# Tuning a nanobody against a Streptomyces anti-sigma factor antagonist

The starting design is a nanobody that lies across a helix and its following loop on the target, an anti-sigma factor antagonist from Streptomyces. All structures and effects here come from computation, not from experiment.

Target: MKSFTVTVEQQPGLTLITVAGELDLQTLPAVEDATVVVPLGGKVLHVELSGVPFMDSSGLNLLLRLRRRMRQEAGHLVVSGLQEQPAGLLRLTGTYELLTAADSVGVTSPVGRRSPSRV

Starting nanobody: QVQLVESGGGLVQPGGSLRLSCVASGFTLSTYAANWFRQAPGKEREFVAGVSSSGSLIYYADSVKGRFTVSRDDAKNTVYLQMNSLKPEDTGVYYCKRLDRVTFDTLWGQGTQVTVSS

Numbering is sequential along each chain. The nanobody's Ala33 (CDR1), Leu99 and Phe104 (CDR3) gather around target Val36, while framework Phe47 covers the loop at Val38 and Pro39. CDR2 runs along target Asp33, Ala34, Val37 and Val38. In CDR3, Arg101 forms a salt bridge with target Glu32, and the Val102 backbone hydrogen-bonds to target Arg65.

Each round mutates the working design, the best nanobody so far, and is judged against it.

## Round 1: glycine in place of Ser54, phenylalanine in place of Tyr59

Problem: What follows when CDR2 sheds two hydroxyl groups?

Solution: The pair is predicted to be harmless, but without a gain it is not kept. Phe59 adds target Val8 and Gln10 to tyrosine's Val38 contact. Gly54 loses serine's faint touch on target Asp33, and the nanobody's Ser53 stops hydrogen-bonding there. These changes may cancel.

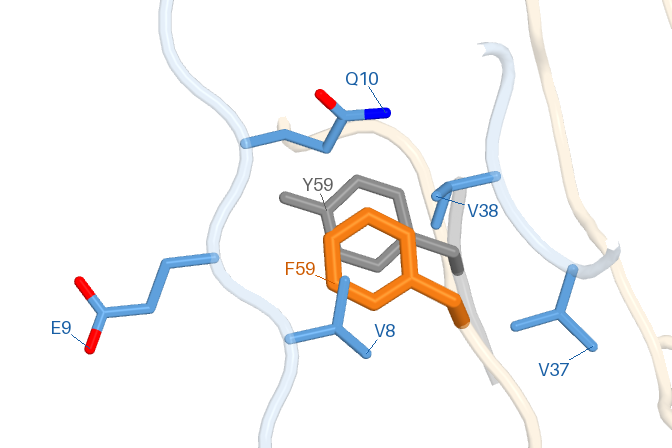
Phenylalanine in place of Tyr59 near target Val8, Gln10 and Val38, with the old side chain gray, the new orange and the target blue. The close-ups each come from a single predicted structure, whose polar contacts are dashed; the description keeps to bonds found in a majority of the models.

## Round 2: isoleucine in place of Leu57, phenylalanine in place of Leu99

Problem: How do other hydrophobic shapes fare in CDR2 and CDR3?

Solution: They bring a large predicted loss, with no reliable binding pose. The leucines rest on target Ala34, Val37 and Val36. Either isoleucine's early branch or phenylalanine's ring could upset that fit.

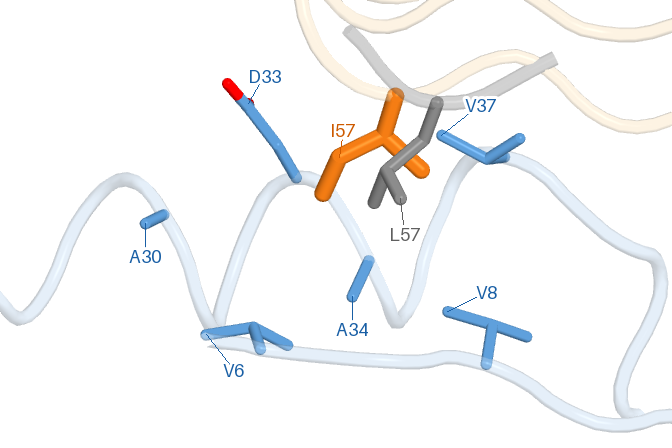
Isoleucine in place of Leu57, with target Ala34 and Val37.

## Round 3: methionine in place of Leu57

Problem: What does an unbranched side chain do at this CDR2 position?

Solution: It is expected to help, and Met57 joins the working design. Methionine keeps leucine's contacts with target Ala34 and Val37 and extends to Val6. Its flexibility probably lets it settle along this hydrophobic patch.

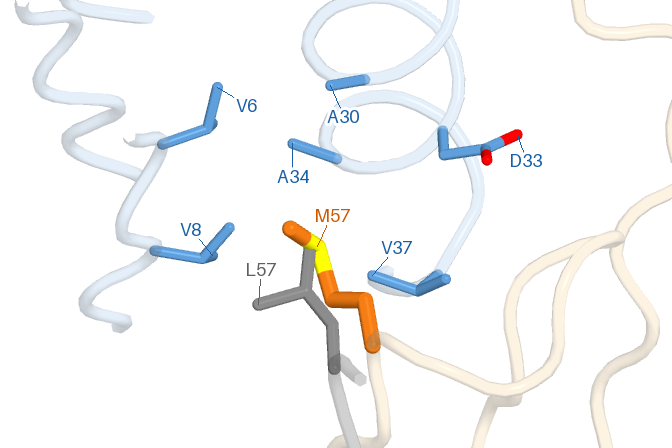
Methionine in place of Leu57, with target Val6, Ala34 and Val37.

## Round 4: methionine in place of Gly50, aspartate in place of Phe104

Problem: What comes of adding bulk to CDR2 and an acid to CDR3?

Solution: A large loss is predicted, and no dependable pose emerges. Gly50 grazes target Val37, where methionine may not fit. Aspartate might suit target Arg69, but cannot replace the ring's nonpolar cover over Val36 and Leu66. Either mutation could be responsible.

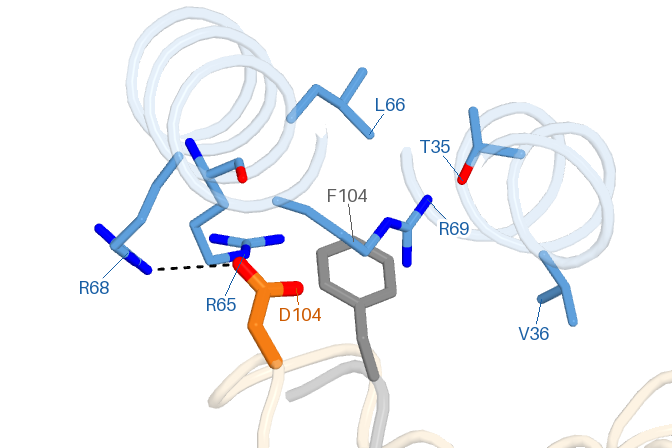
Aspartate in place of Phe104, with target Val36, Leu66 and Arg69.

## Round 5: tyrosine in place of Ser52

Problem: How does CDR2 respond when this hydroxyl sits on a ring?

Solution: The mutation is expected to hurt badly, leaving no trustworthy pose. Serine sits against target Asp33, and the space there is probably too tight for tyrosine.

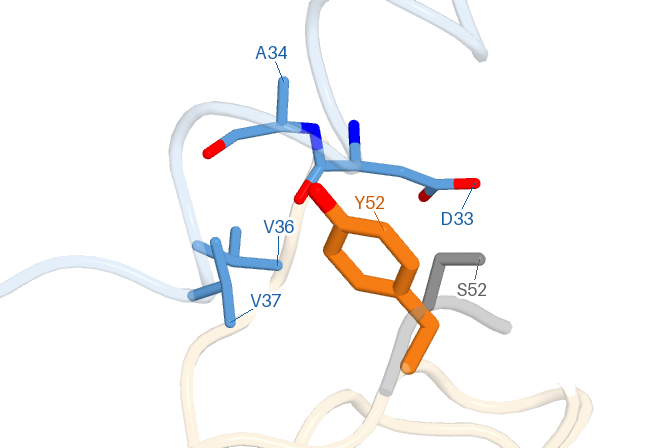
Tyrosine in place of Ser52, with target Asp33 and Val37.

## Round 6: histidine in place of Ser52, tryptophan in place of Leu99

Problem: What happens with a new ring in both CDR2 and CDR3?

Solution: The pair is predicted to be very harmful, and its placement becomes uncertain. Both rings are larger than the residues resting on target Asp33 and Val36, so crowding at either site is plausible.

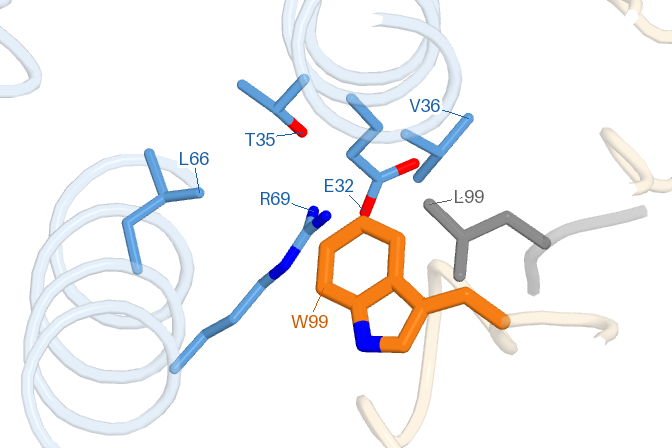
Tryptophan in place of Leu99, with target Val36, Leu66 and Arg69.

## Round 7: valine in place of Ala34, asparagine in place of Ser52

Problem: What does modest growth in CDR1 and CDR2 bring?

Solution: It brings a predicted gain, and both mutations carry forward. Asn52 keeps serine's contact with target Asp33 and adds a hydrogen bond, although Met57 slips off target Val6. Nanobody position 34 makes no lasting target contact before or after. The new bond is an attractive explanation, but valine could contribute indirectly.

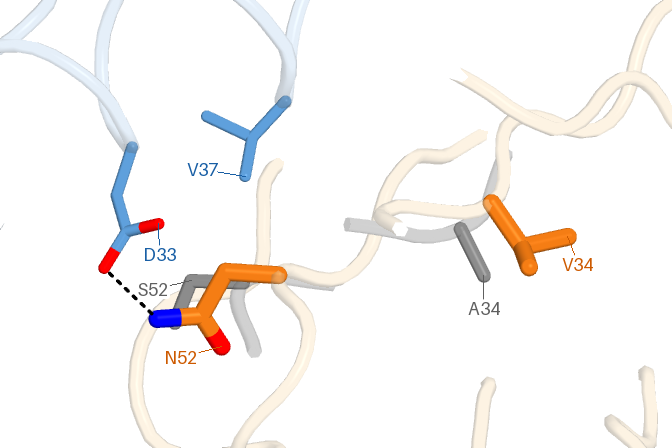
Asparagine in place of Ser52 and valine in place of Ala34, with target Asp33 and Val37.

## Round 8: isoleucine in place of Leu99

Problem: Does moving one methyl group in CDR3 matter?

Solution: The move is predicted to be helpful, and Ile99 enters the working design. Both isomers lean on target Val36, so the contacts do not explain the gain. Isoleucine may simply fit more snugly.

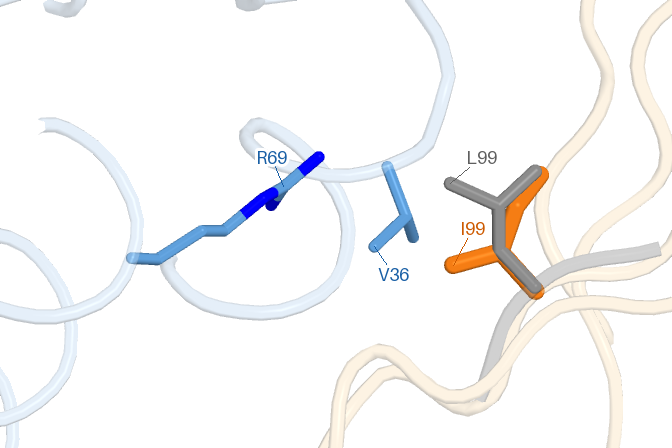
Isoleucine in place of Leu99, with target Val36 and Arg69.

## Round 9: isoleucine in place of Asn52

Problem: What if this CDR2 amide becomes a hydrocarbon?

Solution: The swap is predicted to be neutral, so Asn52 stays. Isoleucine gives up the hydrogen bond to target Asp33 but still touches that residue and also reaches Val37. Nonpolar contact apparently compensates.

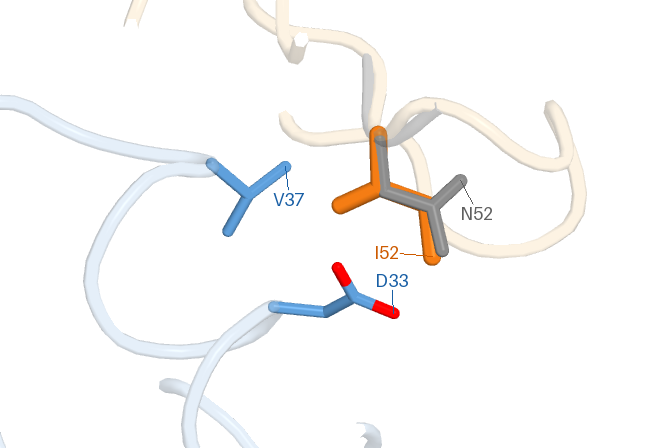
Isoleucine in place of Asn52, with target Asp33 and Val37.

## Round 10: histidine in place of Ser53, histidine in place of Tyr59

Problem: How do two imidazole rings affect CDR2?

Solution: They are expected to hurt. Position 53 only brushes target Asp33 either way. Tyr59 by now spans target Val8, Glu9, Gln10 and Val38 and hydrogen-bonds to the Gln10 backbone. The shorter His59 loses that bond and keeps only Gln10 and Val38, a likely though unisolated cause.

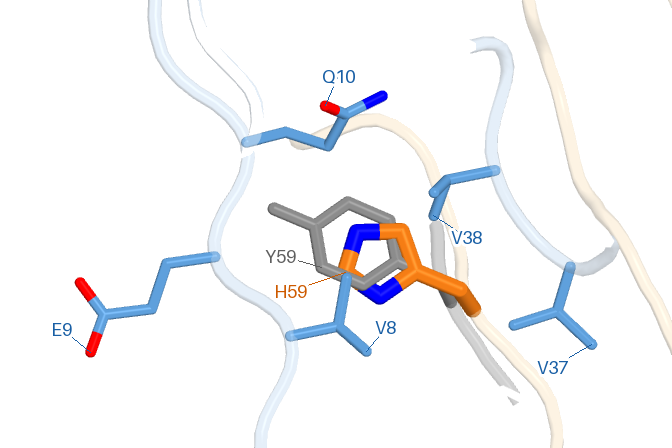
Histidine in place of Tyr59, with target Val8, Glu9, Gln10 and Val38.

## Round 11: tyrosine in place of Gly50, threonine in place of Tyr59

Problem: What if CDR2 gains a ring at one site and gives one up at another?

Solution: The result is a large predicted loss, without a credible pose. Tyr50 may collide with the target near Val37, while Thr59 is probably too short to reach the strand at Val8 to Gln10.

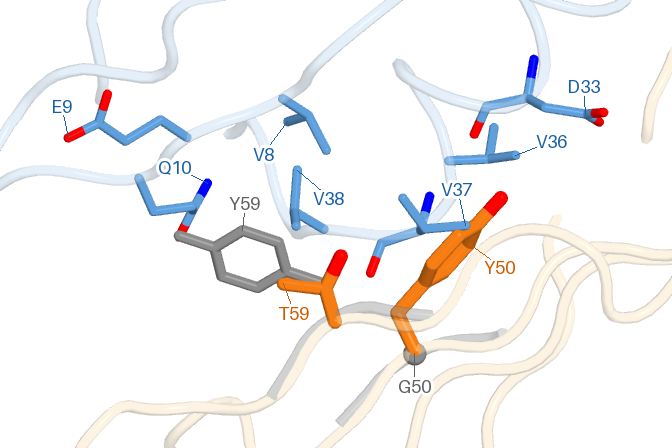
Threonine in place of Tyr59 and tyrosine in place of Gly50, laid onto the earlier pose near target Gln10, Val37 and Val38.

## Round 12: leucine in place of Asn52

Problem: How does leucine fare where isoleucine has been tried?

Solution: Leucine is predicted to be very harmful. It touches target Asp33 without asparagine's hydrogen bond and, unlike isoleucine, misses Val37. The nanobody's Met57 also loses target Asp33, and Tyr59 loses Val8. Shape seems to matter as much as polarity here.

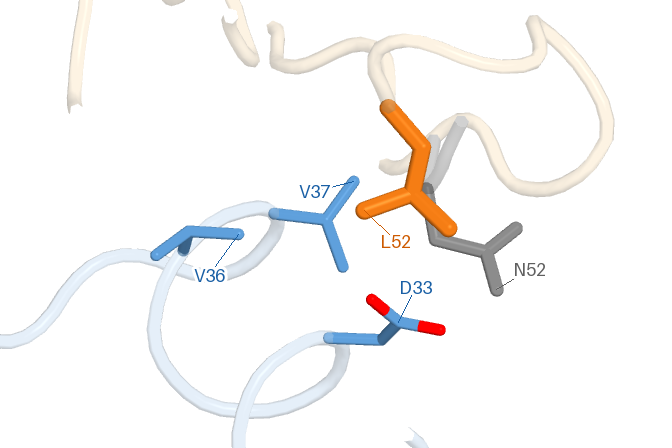
Leucine in place of Asn52, with target Asp33 and Val37.

## Round 13: phenylalanine in place of Tyr59

Problem: What does removing this CDR2 hydroxyl do by itself?

Solution: It gives a predicted loss. The ring keeps target Val8, Gln10 and Val38 and adds Val37, but loses Glu9 and the bond to the Gln10 backbone. The starting design lacks that bond, which may explain why round 1, alongside Gly54, shows no cost.

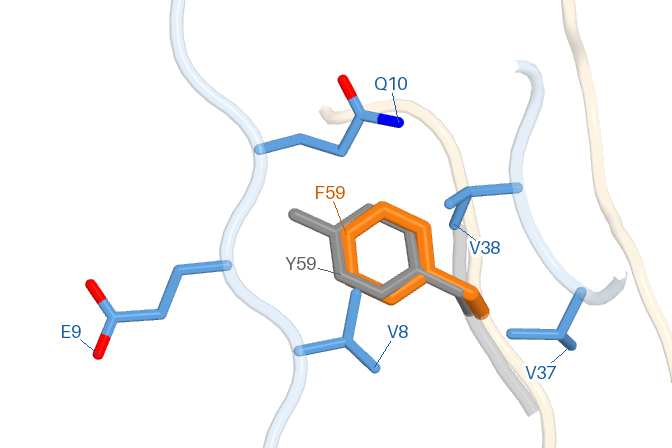
Phenylalanine in place of Tyr59, with target Val8, Glu9, Gln10 and Val38.

## Round 14: leucine in place of Arg101, tyrosine in place of Phe104

Problem: What if CDR3 drops a charge and picks up a hydroxyl?

Solution: The pair is expected to hurt greatly, and no convincing pose remains. Leucine cannot reproduce arginine's salt bridges, now to both target Glu32 and Asp33. Tyrosine's hydroxyl might also disturb the ring's seat among target Val36, Arg65, Leu66 and Arg69.

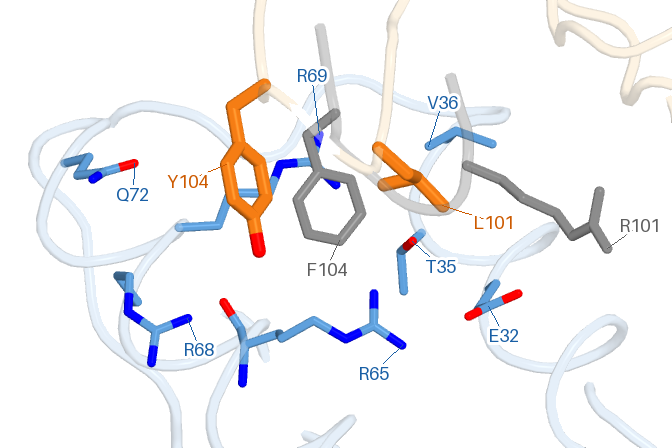
Tyrosine in place of Phe104 and leucine in place of Arg101, laid onto the earlier pose near target Glu32, Val36 and Arg69.

## Round 15: threonine in place of Gly50

Problem: What does a small side chain do at the base of CDR2?

Solution: Even this mutation causes a large predicted loss and an unresolved pose. Every replacement tried for Gly50 ends this way, suggesting that target Val37 needs the room or that the nanobody's backbone needs glycine.

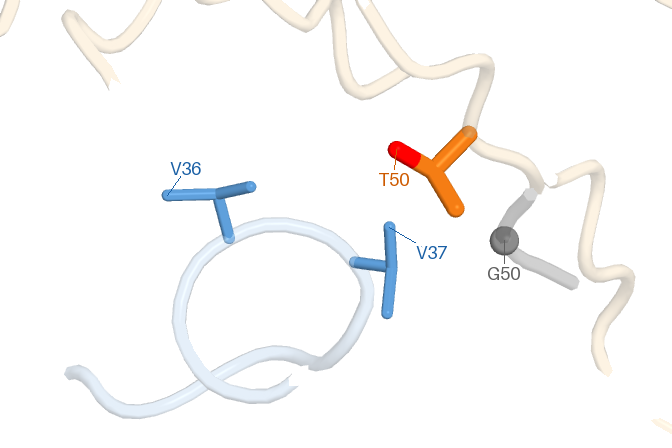
Threonine in place of Gly50, with target Val36 and Val37.

## Round 16: leucine in place of Asn52, valine in place of Met57

Problem: How does CDR2 fare with these two branched residues together?

Solution: A large loss is predicted. Leu52 reaches target Val37 this time but lacks the hydrogen bond to Asp33. The short Val57 loses methionine's hold on target Asp33, Ala34 and Val37, and Tyr59 lets go of target Gln10. Leucine alone already does badly, so valine's share is unclear.

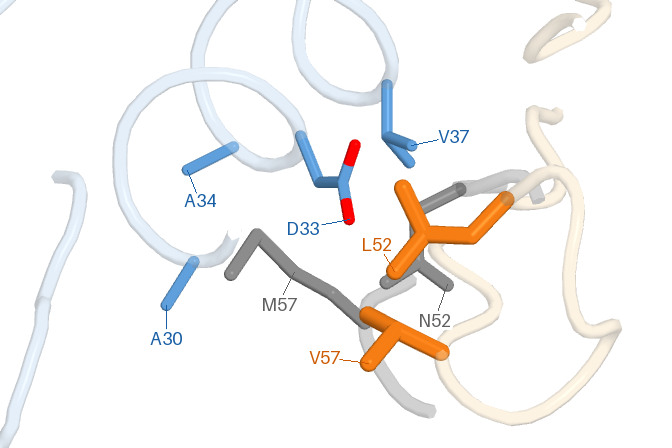
Leucine in place of Asn52 and valine in place of Met57, with target Asp33, Ala34 and Val37.

## Round 17: tyrosine in place of Arg101

Problem: What happens when a polar ring replaces this CDR3 charge?

Solution: Tyrosine is expected to hurt severely. It touches target Glu32, Asp33 and Val36 and hydrogen-bonds to Asp33, but both salt bridges vanish. The nanobody's Val102 and Phe104 also leave target Arg65. A neutral hydrogen bond seems a poor substitute for positive charge beside two acids.

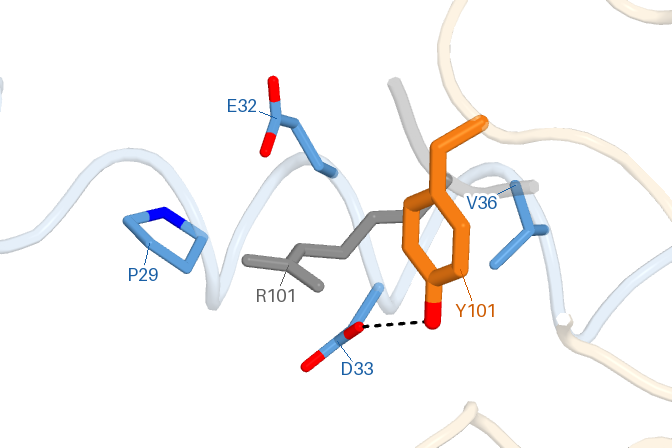
Tyrosine in place of Arg101, with target Glu32, Asp33 and Val36.

## What this target wants from a binder

The best design is the one from round 8, carrying Val34, Asn52, Met57 and Ile99, with a large predicted gain over the start.

Final nanobody: QVQLVESGGGLVQPGGSLRLSCVASGFTLSTYAVNWFRQAPGKEREFVAGVNSSGSMIYYADSVKGRFTVSRDDAKNTVYLQMNSLKPEDTGVYYCKRIDRVTFDTLWGQGTQVTVSS

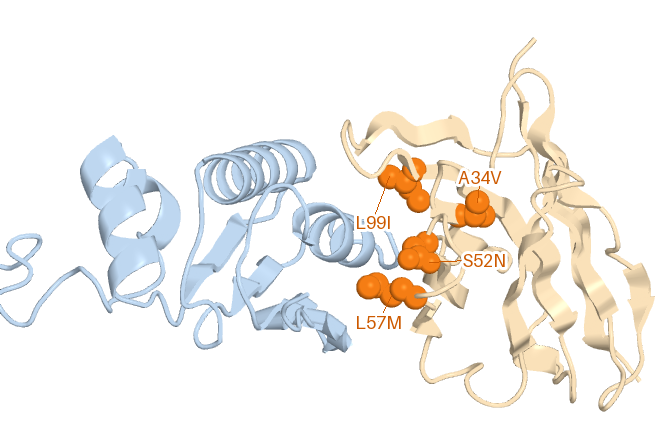
The final complex, with the target pale blue, the nanobody pale orange and the side chains that differ from the start as orange spheres.

The predictions favor nonpolar cover for target Val36, supplied by the nanobody's Ala33, Ile99 and Phe104, with framework Phe37 and Phe47 over the loop at Pro39. They favor flexible methionine at nanobody position 57, along target Ala34 and Val37. The polar anchors are Arg101 against target Glu32 and Asp33, Tyr59 bonding to the target's Gln10 backbone, and the Val102 backbone meeting target Arg65. At position 52, asparagine suits target Asp33, and isoleucine does about as well.

They disfavor any side chain tried at nanobody position 50, leucine or tyrosine at 52, and removing the charge at 101 or the hydroxyl at 59. Rings at 99, early-branching residues at 57 and replacements for Phe104 also look risky, though each appears only alongside another mutation.